# Nanobody substitutions against 4a-hydroxytetrahydrobiopterin dehydratase

The target is 4a-hydroxytetrahydrobiopterin dehydratase.

Target sequence: MIMSLVNDKDIHHSLGKINGWTYINSSIKKVYTFDSYMDSIKFINLLATESEKANHHPDMVVGWCRIEIVYTSHDEGGVTATCLEMAKKADAIYLKN

Starting nanobody, numbered sequentially rather than by an antibody scheme: QVQLVESGGALVQPGGSLRLSCAASGRTIRNYEVRWYRQAPGKEREWVAYISAGSGDTLYEDSVKGRFTISRDDARNTVYLQMNSLKPEDTAVYYCAAINPEDYSGKTYWGQGTQVTVSS

Structure prediction before any mutation:
């Protein structure tokens, strides 16, 4: 395994640079809300494309105009640098759309 | 939704103590985790301390562990940072940040900051 877990302190440091993400249960999590259901589905599809490029995929909970995104490395058992990078990409996708 | 105001920052001598307050309004802080950050001039904002919603579990940055204590008083809708044995390196603007993990907005709420200066 070449991926390194990010320790709790560095996770909290990184979360201070982005908006709305929490660190819980060895994962980082954010809930996104949308004005319409189809906007939330568009977000999912755009994020899925980026997730395939990165070969790193979130767990998603899809509600009505509400998408919960969870990043963790199941192989490493916690939050990695890739998790934090994907959180930034998810935010970027949300802000553009 | 929730608005945060920090207070208690002051000029203090090395070895002194200060108690910072993060007073919340608009919403109860009970369901929010709260973090303290600090930013010295010309430096990145850095994390200092964390307290969970609910159980009140705490975590500290290594350089403040044993000197700083984060606590919450949900009845007063306020989170505190007790700072003891202050050093010149602790000089910074201190910010509290709150997030409710179940909040639909997915937003971190920030205060405006309070200045702490440790100087002889």
């Amino acid at each position: 395994m070449i991926m390194s877990l990010v320790n709790d302190k560095d996770i909290h440091h990184s979360l201070g640079k982005i908006n709305g993400w929490t660190y819980i249960n060895s994962s980082i999590k954010k809930v996104y809300t949308f004005d319409s259901y189809m906007d939330s589905i568009k977000f999912i599809n755009l994020l899925a494309t980026e997730s395939e490029k990165a070969n790193h995929h979130p767990d998603m909970v899809v509600g009505w105009c509400r998408i919960e995104i969870v990043y963790t490395s199941h192989d490493e058992g916690g939050v990695t640098a890739t998790c934090l990078e994907m959180a930034k990409k998810a935010d970027a996708i949300y802000l553009k759309n | 939704q929730v608005q945060l105001v920090e207070s208690g920052g002051a000029l203090v001598q090395p070895g002194g103590s200060l108690r910072l307050s993060c007073a919340a309004s608009g919403r109860t802080i009970r369901n929010y985790e709260v973090r303290w950050y600090r930013q010295a001039p010309g430096k990145e904002r850095e994390w200092v301390a964390y307290i969970s919603a609910g159980s009140g579990d705490t975590l500290y940055e290594d350089s403040v562990k044993g000197r700083f204590t984060i606590s919450r008083d949900d009845a007063r809708n306020t989170v505190y940072l007790q700072m003891n044995s202050l050093k010149p390196e602790d000089t910074a603007v201190y910010y509290c940040a709150a997030i409710n993990p179940e909040d639909y907005s997915g937003k971190t709420y920030w205060g405006q900051g309070t200045q702490v200066t440790v100087s002889s």

Every structure here is computed, and every verdict on binding comes from a predicted interface score rather than a measurement.

## Step 1

What happens when the binder's CDR3 loop takes P101V/Y104S/T108Q?

The variant ranks lower than the starting design, which remains the baseline. In that design, P101 rests on target T22, Y104 lies against target T33 and R66, and T108 hydrogen-bonds to target N19 and G20. The substitutions free the proline's backbone, remove an aromatic ring and lengthen a polar side chain. No reliable pose emerges, and their effects cannot be separated.

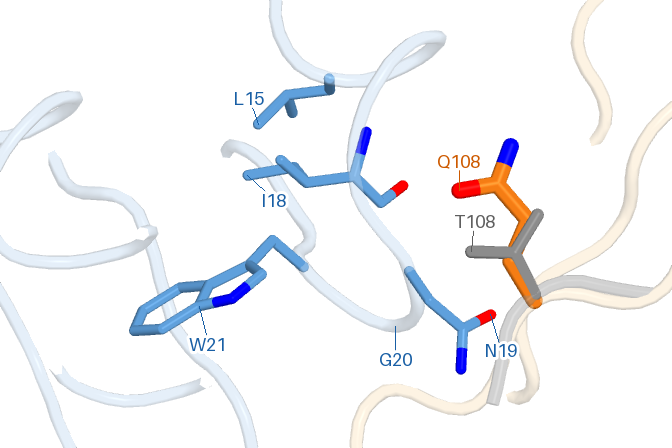
T108Q overlaid on the earlier pose near target N19 and G20, with the old side chain gray, the new one orange and target residues blue. In every panel, a dashed line is a polar contact in that particular model; only those that persist from model to model count as bonds in the text.

## Step 2

How does the design respond to E33N in CDR1?

Predicted affinity falls. The binder's glutamate lies against target T22, while the asparagine variant cannot be placed with confidence. Asparagine is shorter and uncharged, so lost reach or lost charge may be responsible.

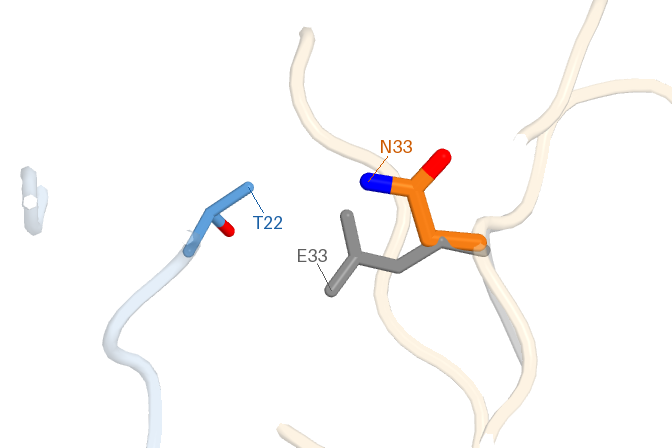
E33N beside target T22.

## Step 3

What comes of Y50F/I99P/E102D, spanning CDR2 and CDR3?

The combination is inferior by the score. In the baseline, Y50 meets target H12, I99 covers target G20, W21 and T22, and E102 forms a salt bridge with target K29. Phenylalanine drops a hydroxyl, proline constrains the backbone and aspartate shortens the acid's reach. Any of these could matter, and the new pose is uncertain.

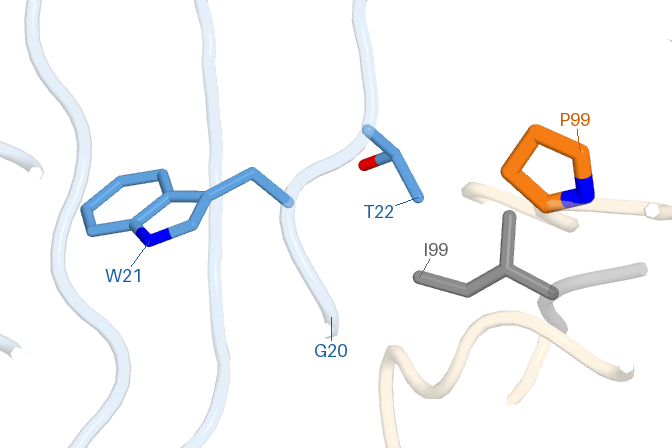
I99P beside target G20, W21 and T22.

## Step 4

What does I99N do on its own in CDR3?

It is predicted to destabilize the complex. Isoleucine lays a branched hydrocarbon across target G20, W21 and T22. Asparagine is similar in size but polar, and probably makes a poorer cover for this patch, although the model gives no dependable view of its contacts.

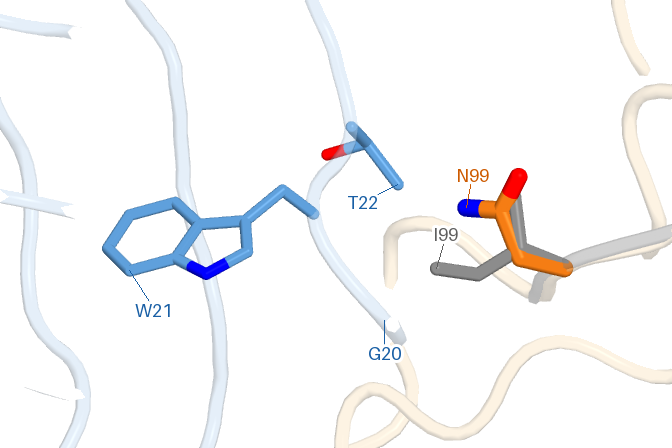
I99N overlaid on the earlier pose, with target G20, W21 and T22.

## Step 5

Where does Y50L in CDR2 leave the design?

It ranks lower than the baseline. The binder's tyrosine sits against target H12, and the leucine variant has no trustworthy pose. A flat aromatic ring may suit the histidine better than a branched aliphatic group does, though the hydroxyl is lost as well.

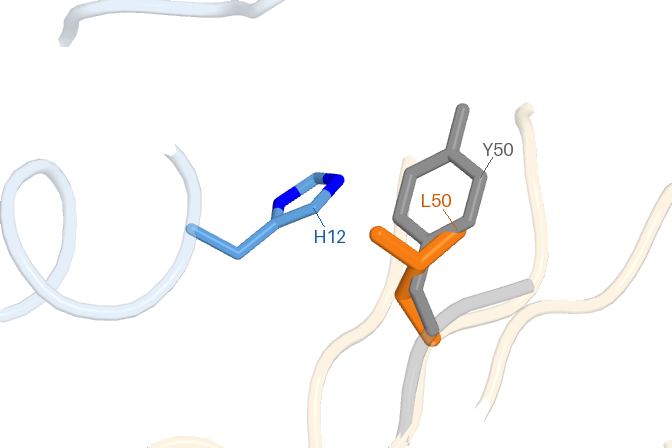
Y50L superimposed on the earlier pose beside target H12.

## Step 6

How does CDR3 fare with I99L/Y104D/T108I?

Predicted affinity falls, and the binding geometry is unresolved. Leucine moves the branch point of the side chain covering target G20 to T22. Aspartate replaces the ring beside target T33 and R66, and isoleucine lacks the hydroxyl that bonds to the backbone of target G20. The loss cannot be assigned to any one of them.

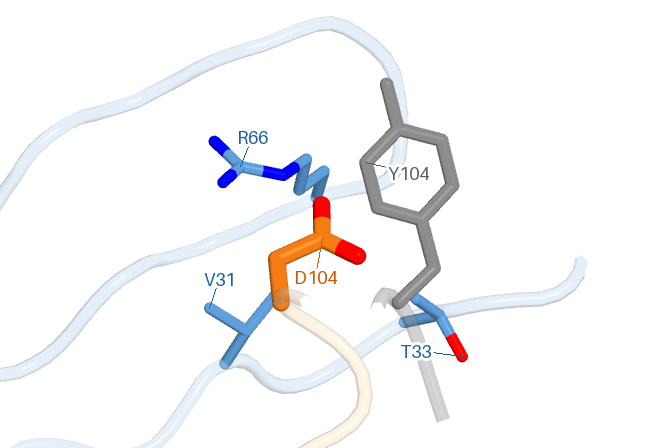
Y104D overlaid on the earlier pose near target V31, T33 and R66.

## Step 7

What is the effect of P101V/D103A/T108L, all in CDR3?

The score judges this variant inferior. Beforehand, P101 contacts target T22, D103 only grazes target V31, and T108 bonds to target N19 and G20. The new contacts are uncertain. Leucine cannot supply threonine's side-chain hydrogen bond, which is one possible cause among three simultaneous changes.

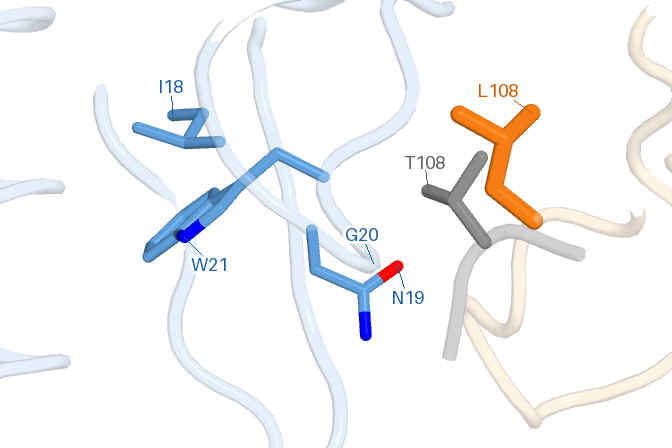
T108L beside target I18, N19, G20 and W21.

## Step 8

How does R35Y/G106F/T108M, in CDR1 and CDR3, compare with the baseline?

It ranks lower. The original R35 touches target L15 and bonds to the backbone of target W21, while G106 skims target N19, G20, K30 and V31. The variant, which has no reliable placement, adds two rings and gives up both a positive charge and the T108 hydroxyl. Crowding and lost hydrogen bonds are both plausible.

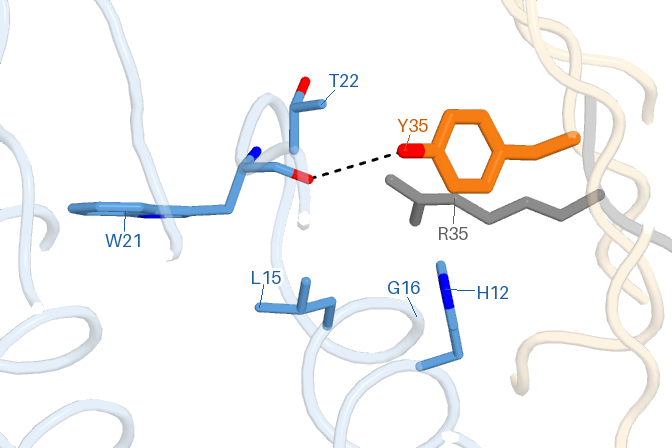
R35Y among target H12, L15, G16, W21 and T22.

## Step 9

What follows from E33L, a hydrophobic substitution in CDR1?

Leucine is predicted to destabilize the complex. It could in principle pack against target T22 as glutamate does, but no convincing pose supports that. Taken with E33N, this suggests that the carboxylate offers something beyond simple contact.

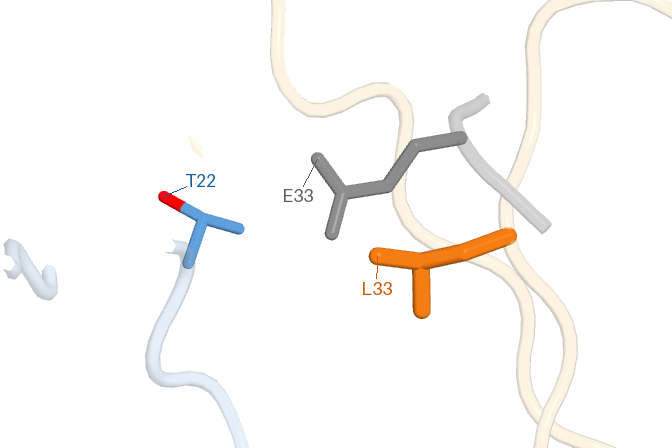
E33L next to target T22.

## Step 10

What does P101V do by itself in CDR3?

Predicted affinity rises, and this design becomes the baseline. Valine makes less contact with target T22 than proline does, but binder Y104 now settles against target T22, K29 and V31 and leaves target R66. Removing proline's constraint may let the loop find a better fit. The losses in steps 1 and 7 therefore seem to depend on the accompanying substitutions.

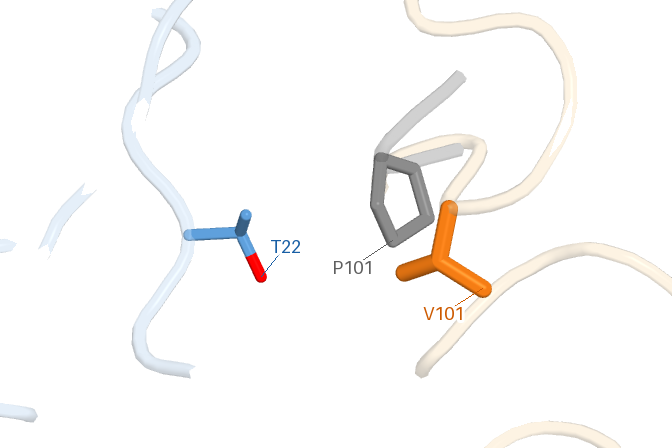
P101V beside target T22.

## Step 11

With V101 in place, what results from E33Y/Y104Q/G106K in CDR1 and CDR3?

The variant ranks far lower. In this baseline, E33 hydrogen-bonds to target T22, Y104 lies across target T22, K29 and V31, and G106 sits lightly against the target. The substitutions replace the acid, remove the ring at 104 and add a long cation at 106. With no credible pose, their shares of the loss are unknown.

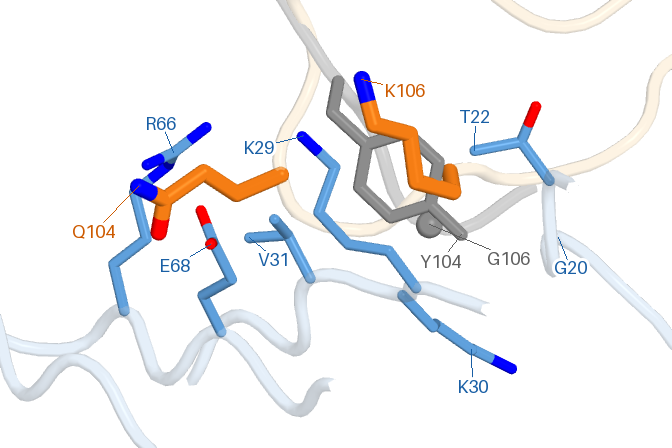
Y104Q/G106K overlaid on the earlier pose near target G20, T22, K29, K30 and V31.

## Step 12

How does the single CDR3 substitution G106Y turn out?

Predicted affinity falls steeply. Glycine only brushes target N19, G20, K30 and V31, yet light contact need not mean spare room. The tyrosine variant cannot be positioned reliably. Its ring may obstruct the loop's approach, or the loop may need backbone angles that glycine adopts most easily.

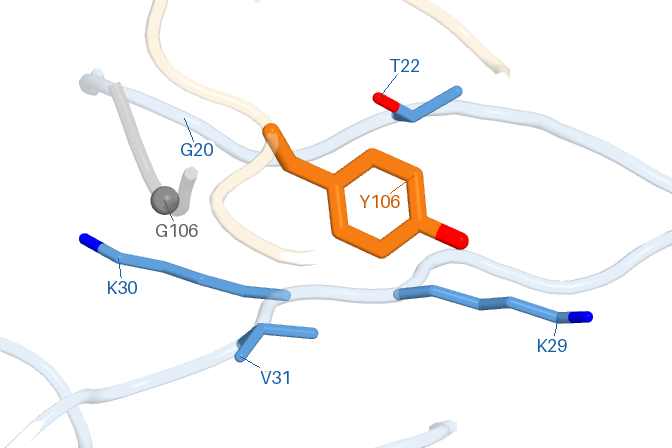
G106Y among target G20, T22, K29, K30 and V31.

## Step 13

What about E33V in CDR1?

It is far inferior by the score. Valine is short, branched and nonpolar, so its side chain cannot replace glutamate's hydrogen bond to target T22. Its actual contacts are unresolved, but asparagine, leucine and valine together point to a preference for a long, acidic side chain here.

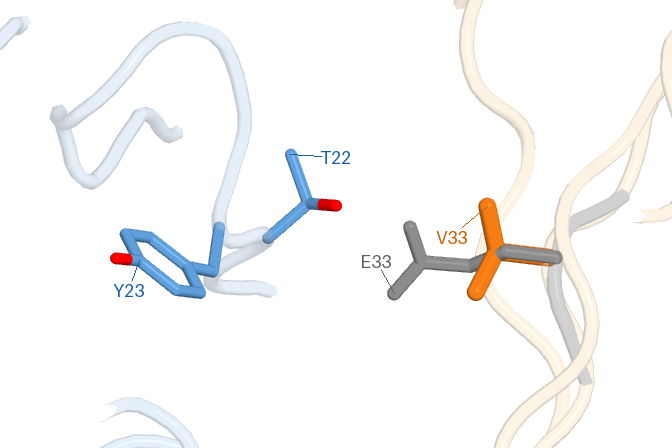
E33V superimposed on the earlier pose beside target T22 and Y23.

## Step 14

What happens when G106K is the only change to the baseline?

It is predicted to destabilize the complex severely, and yields no dependable pose. Lysine adds bulk and positive charge where CDR3 passes target G20, K30 and V31. Since neutral tyrosine also loses heavily, size or backbone shape is a likelier shared cause than charge. This substitution could be enough to explain step 11.

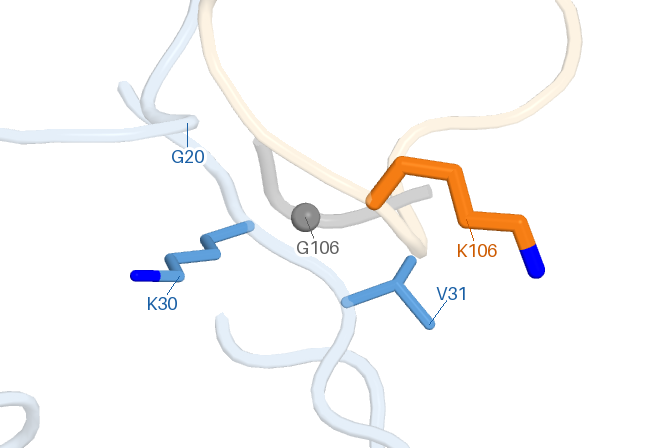
G106K beside target G20, K30 and V31.

## Step 15

How does L59Q in CDR2 affect the design?

It ranks higher and joins P101V in the baseline. Leucine rests against target D8, whereas glutamine hydrogen-bonds to target H12. An amide plausibly suits this polar helix face better than a hydrocarbon.

Binder R35 also gains a bond to target H12, giving up its contacts with target L15 and W21, and binder D62 loses its salt bridge to target K9. The gain thus comes with a wider exchange of contacts.

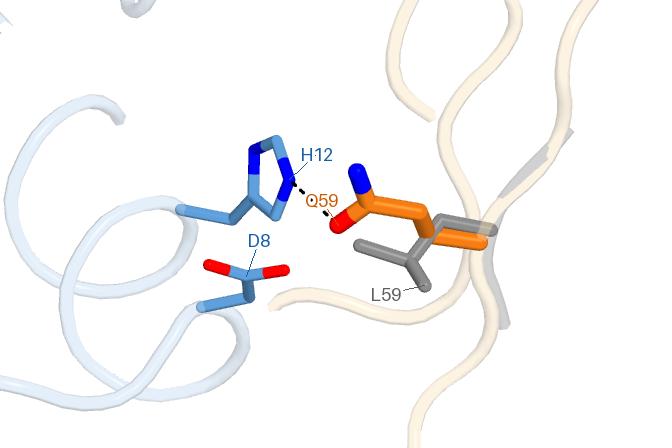
L59Q beside target D8 and H12.

## Step 16

What does D57Y/Y104T/T108D, across CDR2 and CDR3, do to this baseline?

Predicted affinity falls sharply. D57 has no persistent target contact, while Y104 now bonds to target K29 and lies against it and target V31. At 108, aspartate ordinarily cannot donate a side-chain hydrogen bond as threonine can, which may cost the link to target G20. The uncertain pose leaves that explanation open.

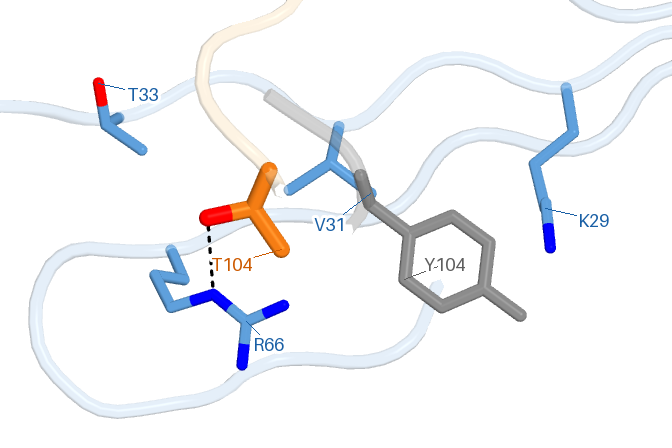
Y104T near target K29, V31, T33 and R66.

## Step 17

Where does Y50N/K107H/T108L, also in CDR2 and CDR3, rank?

Far lower than the baseline. It removes the ring that meets target H12, alters a lysine only loosely touching target N19 and G20, and deletes the hydroxyl bonded to target G20. Two separate parts of the interface may suffer at once, though no reliable structure shows this.

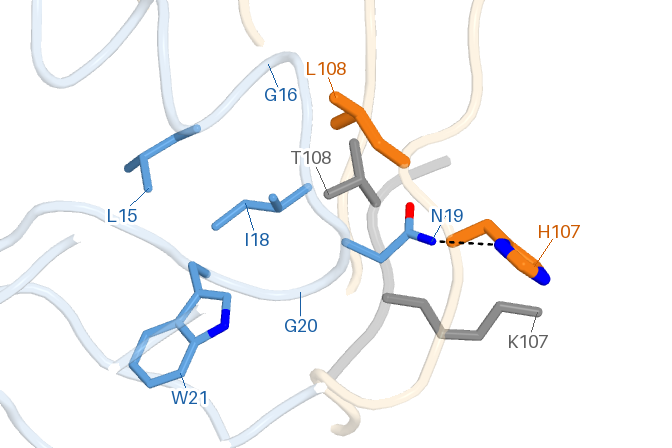
K107H/T108L near target I18, N19, G20 and W21.

## Step 18

What is the outcome of E33D/K107L/T108R in CDR1 and CDR3?

By the score, it is greatly inferior. Aspartate keeps the charge at 33 but may not reach target T22. Leucine puts a nonpolar group near target N19, and arginine is much larger than the threonine beside target G20. The variant's placement is uncertain, and none of these effects is isolated.

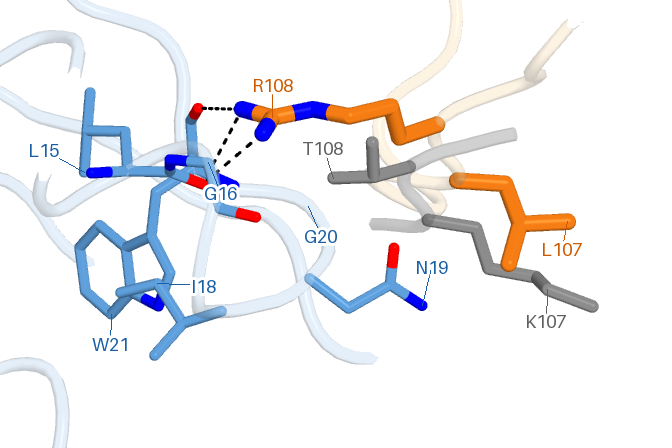
K107L/T108R near target I18, N19, G20 and W21.

## Step 19

How does CDR3 respond to Y104E/S105V/K107Q?

The set is predicted to stabilize the complex, and all three substitutions are kept. E104 gives up tyrosine's contacts with target K29 and only grazes target V31. However, V105 packs against target T33, where serine merely brushed target V31, and Q107 turns lysine's loose contact into a hydrogen bond with target N19.

Binder G106 also gains a backbone-to-backbone hydrogen bond with target V31, while binder E33 shifts from bonding with target T22 to packing against it. The loop seems to fit the target's strand better, but no single substitution can take the credit.

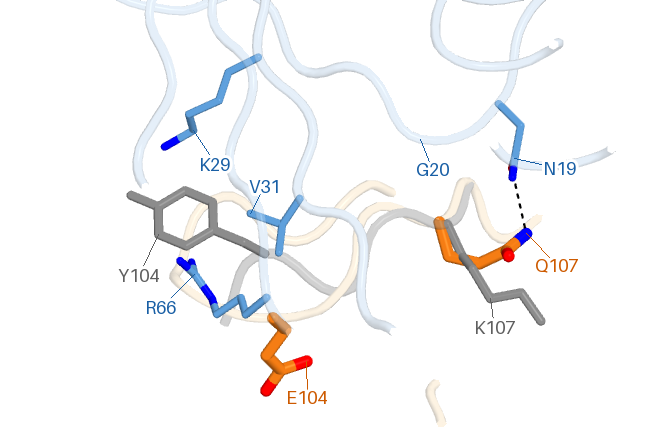
Y104E/K107Q with target N19, G20, K29, V31 and R66.

## The resulting design

The best design carries L59Q/P101V/Y104E/S105V/K107Q. It ranks far higher than the start, and its interface is predicted with confidence.

Final sequence: QVQLVESGGALVQPGGSLRLSCAASGRTIRNYEVRWYRQAPGKEREWVAYISAGSGDTQYEDSVKGRFTISRDDARNTVYLQMNSLKPEDTAVYYCAAINVEDEVGQTYWGQGTQVTVSS

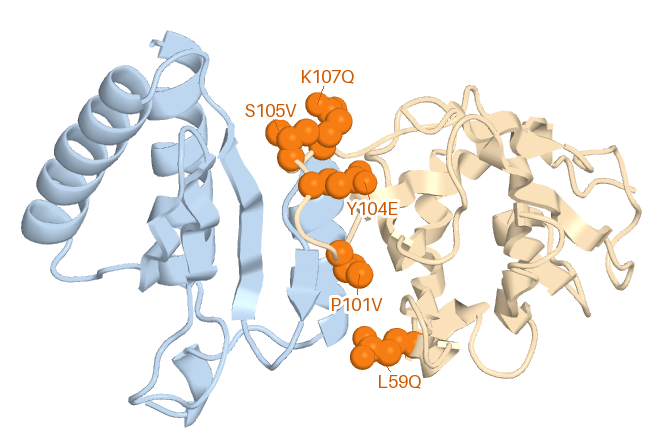
The whole final complex, with the target pale blue, the binder pale orange and side chains that differ from the start as orange spheres.

## What does this target want from a binder?

Along the target's helix, the predictions favor aromatic packing combined with polar partners. Binder W47 and Y50 lie against target H12, while binder R35 and Q59 hydrogen-bond to it. Binder Y37 and W110 cover target G16, and binder E44 pairs with target K17, although these framework contacts are never tested by substitution.

Along the target's loop and strands, the predictions favor a close-fitting CDR3. Hydrophobic I99 covers target G20 and T22, Q107 and T108 bond to the target's N19 and G20 segment, and G106 bonds to the backbone of target V31. V105 meets target T33, and D103 forms a salt bridge with target R66 despite the like charge of nearby target E68. Valine is preferred to proline at binder position 101, and the ring at 104 is dispensable, at least alongside V105 and Q107. In CDR1, glutamate at 33 is the preferred partner for target T22.

The predictions argue against bulky residues at binder position 106, shorter neutral ones at 33, asparagine at 99 and leucine at 50. Every variant that replaces T108 also ranks lower, so its small, hydroxyl-bearing side chain looks worth keeping, though that evidence comes entirely from combined substitutions.